Mutating an antibody Fv against janus-B

The target is the sex-regulated protein janus-B (janB) of Drosophila pseudoobscura pseudoobscura. The site consists mostly of strands and loops, where many lysines mix with acidic and other polar residues.

Target sequence: MKILNCFSLIGQCAKPILRTYTSPAADLLKLPRVDIKEGKLRYLLLSVYIHGETKHARTVVRGWNTDSHDDIYYKNVRAMEKLGLCTKCLGGGKMDNDESARKIKIHGSCKTFGAANHHKTKEILLSSSKYKNFNITVKK

Starting antibody: VH: EVQLVESGGGLVKPGGSLRLSCAASGFTFSDYYMSWVRQTPEKRLEWVATISSGGSYTYFPDSVQGRFTISRDNAKNSLYLQMNSLRAEDTAVYYCTRDEYGDYEGFDYWGQGTTVTVSS VL: DIVMTQTPLSLSVTPGQPASISCKSSQSLLDSDGKTYLNWYLQKPGQSPQLLIYEVSNRFSGVPDRFSGSGSGTDFTLKISRVEAEDVGVYYCMQGTHFPYTFGGGTKVEIK

Numbering is sequential along each chain, and antibody residues are marked VH or VL. All structures and binding outcomes here are computed rather than measured. Each round mutates the working design, the best so far, beginning with an antibody that cannot be placed reliably on the target.

Round 1 pairs VH Y33S with VH T50Y and is predicted to be neutral. Removing an aromatic ring from CDR-H1 while adding one to CDR-H2 leaves the placement uncertain, so neither mutation is kept.

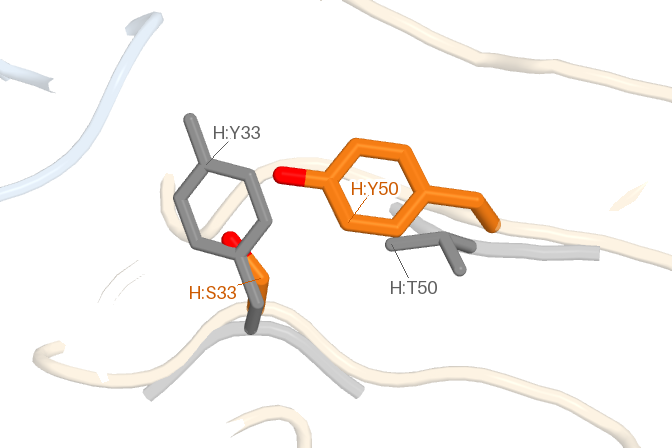
VH Y33S and T50Y, with the old binder overlaid on the new pose, old side chains gray, new ones orange, and no target residue (otherwise blue) in range. Here and below, any dashes link polar atoms that lie close in one sampled model; the description keeps to bonds found in a majority of the models.

In round 2, VH S30D leaves computed binding just as poor. An extra carboxylate in CDR-H1 might suit a lysine-rich surface, but no dependable pose emerges and it is dropped.

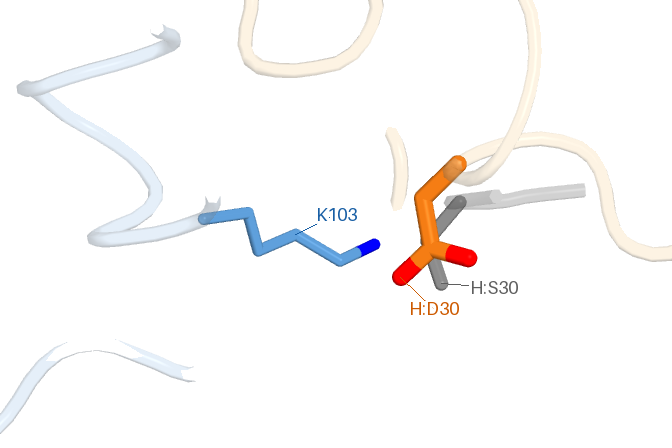
VH S30D with target K103.

Round 3 combines VH S53Y, VH E100D and VL D33S, for no predicted gain. Adding a ring, shortening one acid and removing another does not settle the pose, and the starting design stays.

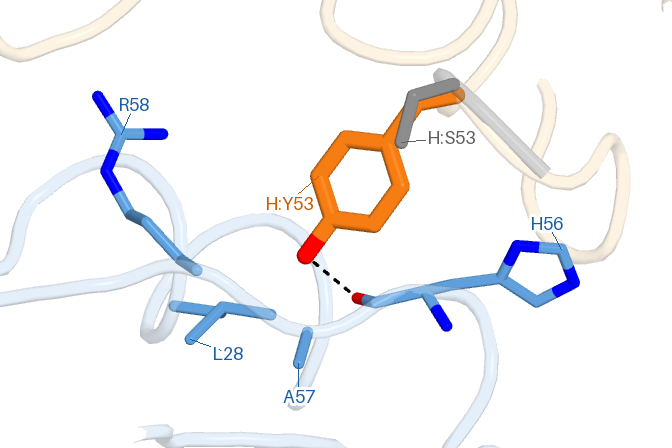
VH S53Y, old binder overlaid on the new pose, with target L28, H56, A57 and R58.

Round 4 tries VH T50Y with VH T97A, which is also predicted to be neutral. A larger CDR-H2 side chain and a smaller one at the base of CDR-H3 leave the complex unresolved, and both are set aside.

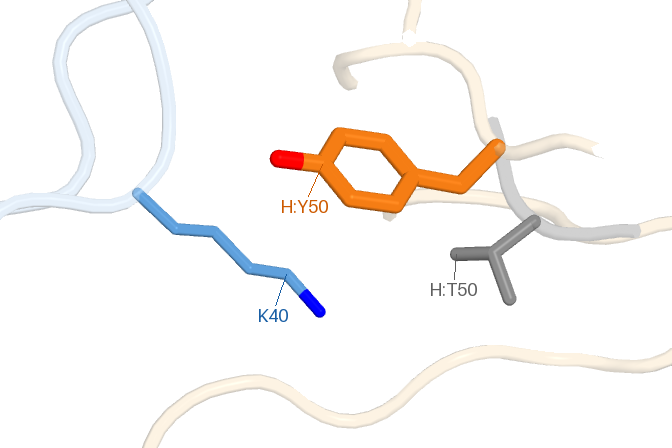
VH T50Y with target K40.

Round 5 brings together VH T50Y, S53Y, Y101W and Y104W, and computed binding goes up. A credible pose appears. VH Y53 lies against target D96, D98 and K103, with its backbone hydrogen-bonded to D98. VH W104 rests on target K40, L41 and K94 and hydrogen-bonds to D96. VH Y50 only grazes target K40, and VH W101 has no consistent contact. Broad rings plausibly suit the long hydrocarbon stems of lysines, but no single mutation can be credited, and both new tyrosines appear in earlier, neutral combinations. All four enter the working design.

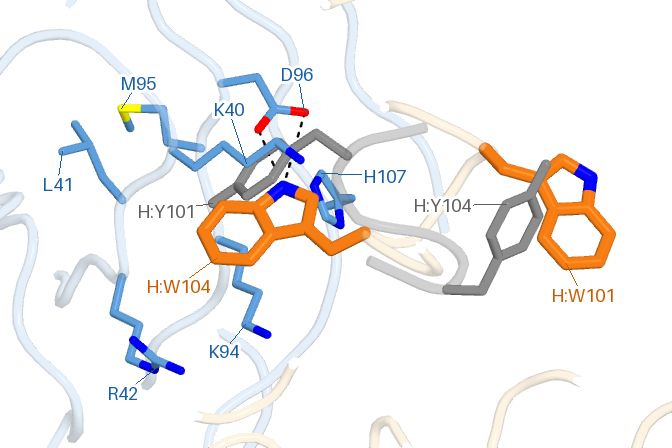
VH Y101W and Y104W, old binder overlaid on the new pose, with target residues including K40, L41, K94 and D96.

Round 6 makes VH Y33S and VL Y101W, a pair favored by the calculation. The serine gives up the old ring's packing on target K40, and the tryptophan trades a hydrogen bond to that lysine for a glancing touch. However, VH Y50 now settles against K40, and VH Y53 hydrogen-bonds to the target backbone at D96 and K103, while some CDR-H2 contacts with target D98 disappear. The benefit may come from this reseating of CDR-H2. Both mutations are kept.

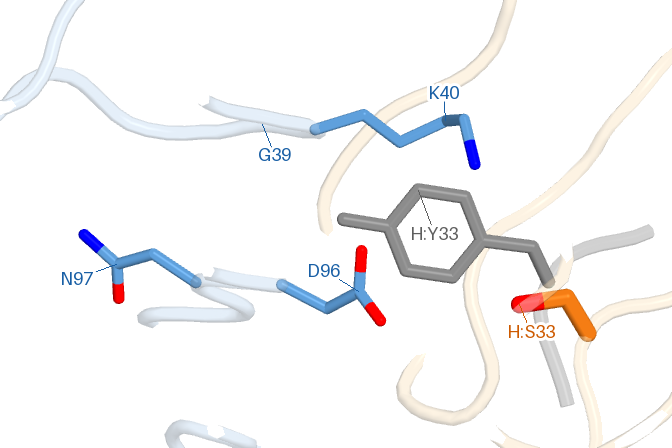
VH Y33S with target G39, K40, D96 and N97.

Round 7 introduces VH S52Y, VH G102H and VL S32T, at a large predicted loss. Beforehand, VH S52 hydrogen-bonds to target D98, VH G102 brushes target D96 and H107, and VL S32 nestles against target S68 and H69, hydrogen-bonding to R42, H69 and, backbone to backbone, K111. Afterward there is no reliable pose. Each mutation adds bulk, so crowding is a plausible cause, and none is kept.

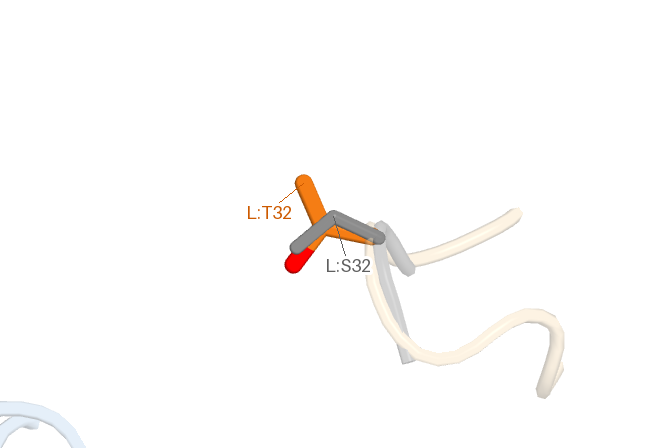
VL S32T, old binder overlaid on the new pose, with no target residue in range.

Round 8, VH Y53S with VH W101T, is predicted to be strongly deleterious. In the working design, VH Y53 spans target D96, D98, K103 and K105, and VH W101 leans on target K105 and K139. Small polar replacements probably cannot cover that surface or reach the tyrosine's hydrogen-bond partners. The placement becomes uncertain, and both rings stay.

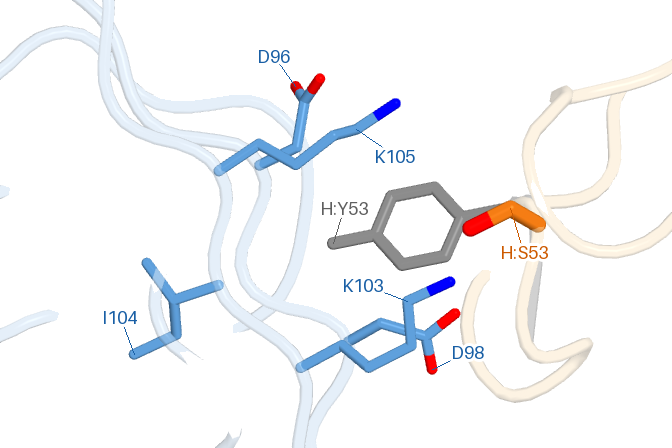
VH Y53S with target D96, D98, K103, I104 and K105.

With VH T97A, VH D99Y and VL N39Y, round 9 yields a predicted gain. None of the old residues contacts the target consistently, and of the new ones only VH Y99 reaches it, skimming K40. Elsewhere, VH S56 hydrogen-bonds to target S100, VH W101 meets target I106, and VH E105 forms a salt bridge with target K94. Salt bridges to target K103 and K139 are lost, as is some packing on D98. The effect seems indirect, perhaps through loop shape, and all three mutations carry forward.

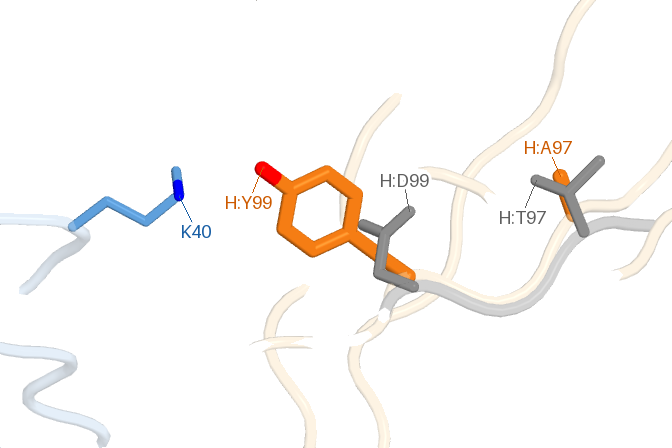
VH D99Y and T97A with target K40.

Round 10 tests VH G102S, VH D103H and VL S32N, and computed binding goes down sharply. In the working design, the VH G102 backbone hydrogen-bonds to target H107, VH D103 lightly touches target H107 and K140, and VL S32 retains its network. The mutant has no trustworthy pose and is discarded. As in round 7, the glycine and serine change together, so either or both may be sensitive to size, and losing the acid could also matter.

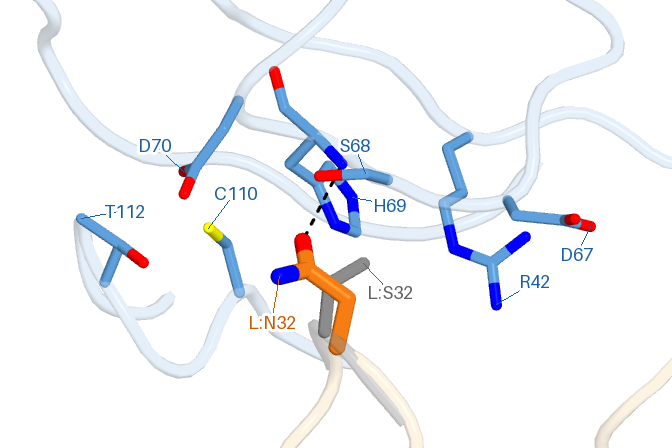
VL S32N with target residues including R42, S68, H69 and C110.

In round 11, VH G106A, VL Y39N and VL G96A are predicted to be harmless. None of these positions engages the target steadily, before or after. Salt bridges to target K103 and K139 return while contacts with K94, H107 and K111 lapse, apparently an even exchange. The working design is unchanged.

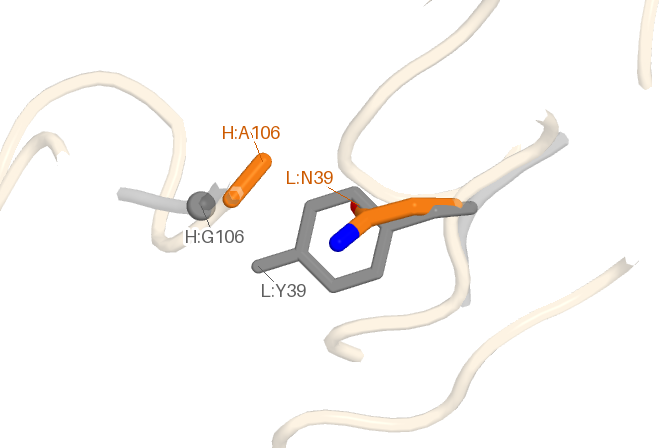
VH G106A and VL Y39N, with no target residue in range.

Round 12 couples VH W104Y with VL Y39N, and computed binding holds about level. Neither position has a lasting contact in either form, so VH W104 no longer plays its round 5 role. A salt bridge to target K103 appears, while one to K94 and some packing on K40 go. The pair is not adopted.

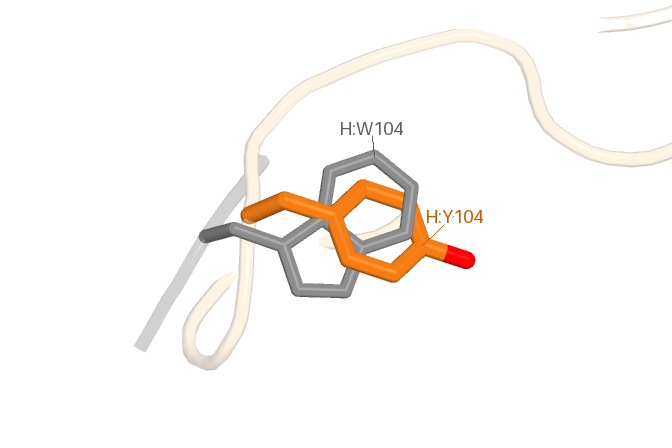
VH W104Y, with no target residue in range.

Round 13 joins VH D103E, W104L and G106A to VL Y39N and F99Y, a set predicted to be beneficial. VH E103 grazes target H107 and K140 just as the aspartate does, and the other positions remain without steady contacts. VH D31 regains its salt bridge to target K103, while the VH G102 and E105 links to target H107 and K94 vanish. Similar shifts occur in neutral round 11, so the contacts do not explain the gain. All five mutations are kept.

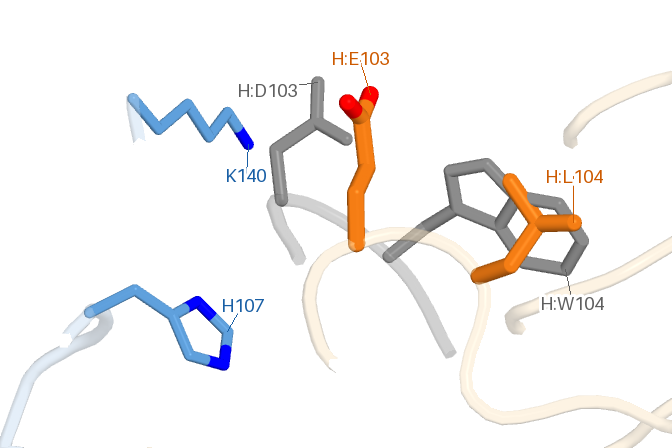
VH D103E and W104L with target H107 and K140.

Round 14, VH A106Y with VL G96S, is disfavored by the calculation. Neither position holds the target directly, yet VH W101 loses its packing on target K94 and I106, while VH Y57 gains some on target D98. Added bulk behind the interface may displace CDR-H3. Both are dropped.

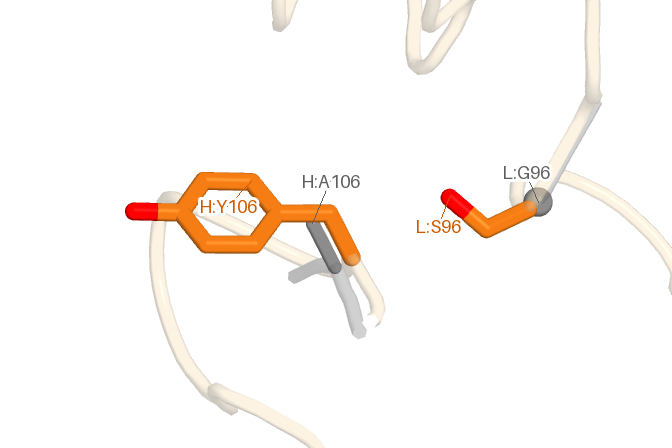
VH A106Y and VL G96S, with no target residue in range.

VH E100Y and VL Y99F, in round 15, are predicted to be neutral. The new tyrosine loses the glutamate's faint touch on target K139, and VH W101 also leaves that lysine. VL F99 reaches target K40, which VL Y99 does not. These changes may cancel, and the working design stands.

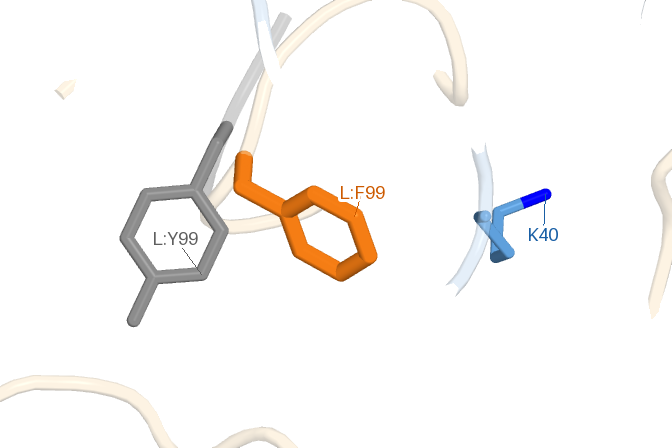
VL Y99F with target K40.

Round 16 makes VL D31Q and D33F and is predicted to be very harmful. VL D31 forms salt bridges with target R42 and K94, while VL D33 pairs with K94 and hydrogen-bonds through its backbone to target S109. With uncharged replacements, no dependable pose remains. Lost charge pairing is the likely cause, though phenylalanine's bulk may contribute. Both aspartates stay.

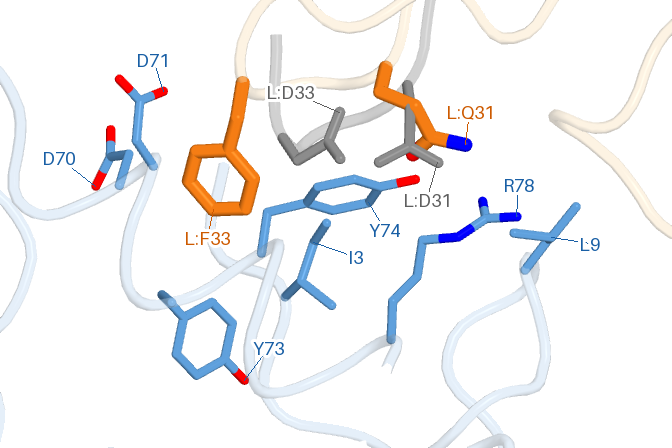
VL D33F and D31Q, old binder overlaid on the new pose, with target residues including D70, Y73, Y74 and R78.

The best design overall comes from round 13: VH: EVQLVESGGGLVKPGGSLRLSCAASGFTFSDYSMSWVRQTPEKRLEWVAYISYGGSYTYFPDSVQGRFTISRDNAKNSLYLQMNSLRAEDTAVYYCARYEWGELEAFDYWGQGTTVTVSS VL: DIVMTQTPLSLSVTPGQPASISCKSSQSLLDSDGKTYLNWYLQKPGQSPQLLIYEVSNRFSGVPDRFSGSGSGTDFTLKISRVEAEDVGVYYCMQGTHYPWTFGGGTKVEIK

Relative to the start, it carries VH Y33S, T50Y, S53Y, T97A, D99Y, Y101W, D103E, Y104L and G106A, plus VL F99Y and Y101W. Its predicted binding is far better, and its interface is modelled with moderate confidence.

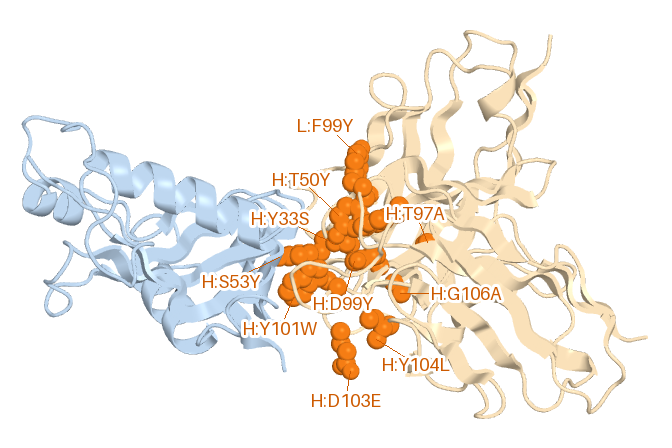
The final complex, with the target pale blue, the binder pale orange and side chains that differ from the start as orange spheres.

Against janB, the predictions favor aromatic rings along the target's lysines and acids that meet its positive charges. VH Y53 covers the patch around target D96, D98 and K103, and VH W101 covers target K94 to D96, K105 to H107 and K139. VH Y50, Y57, Y59 and Y99 gather around target K40. Salt bridges join VL D31 to target R42 and K94, VL D33 to K94, VH D31 to target K103, and VH E105 to target K40.

The predictions also favor small residues where the fit looks close: hydrogen-bonding serines at VL 32 and VH 52, and glycine at VH 102. Judging from mutations made in groups, the changes to avoid are enlarging those residues, shrinking VH Y53 and W101, neutralizing VL D31 and D33, and adding a ring at VH 106 alongside serine at VL 96.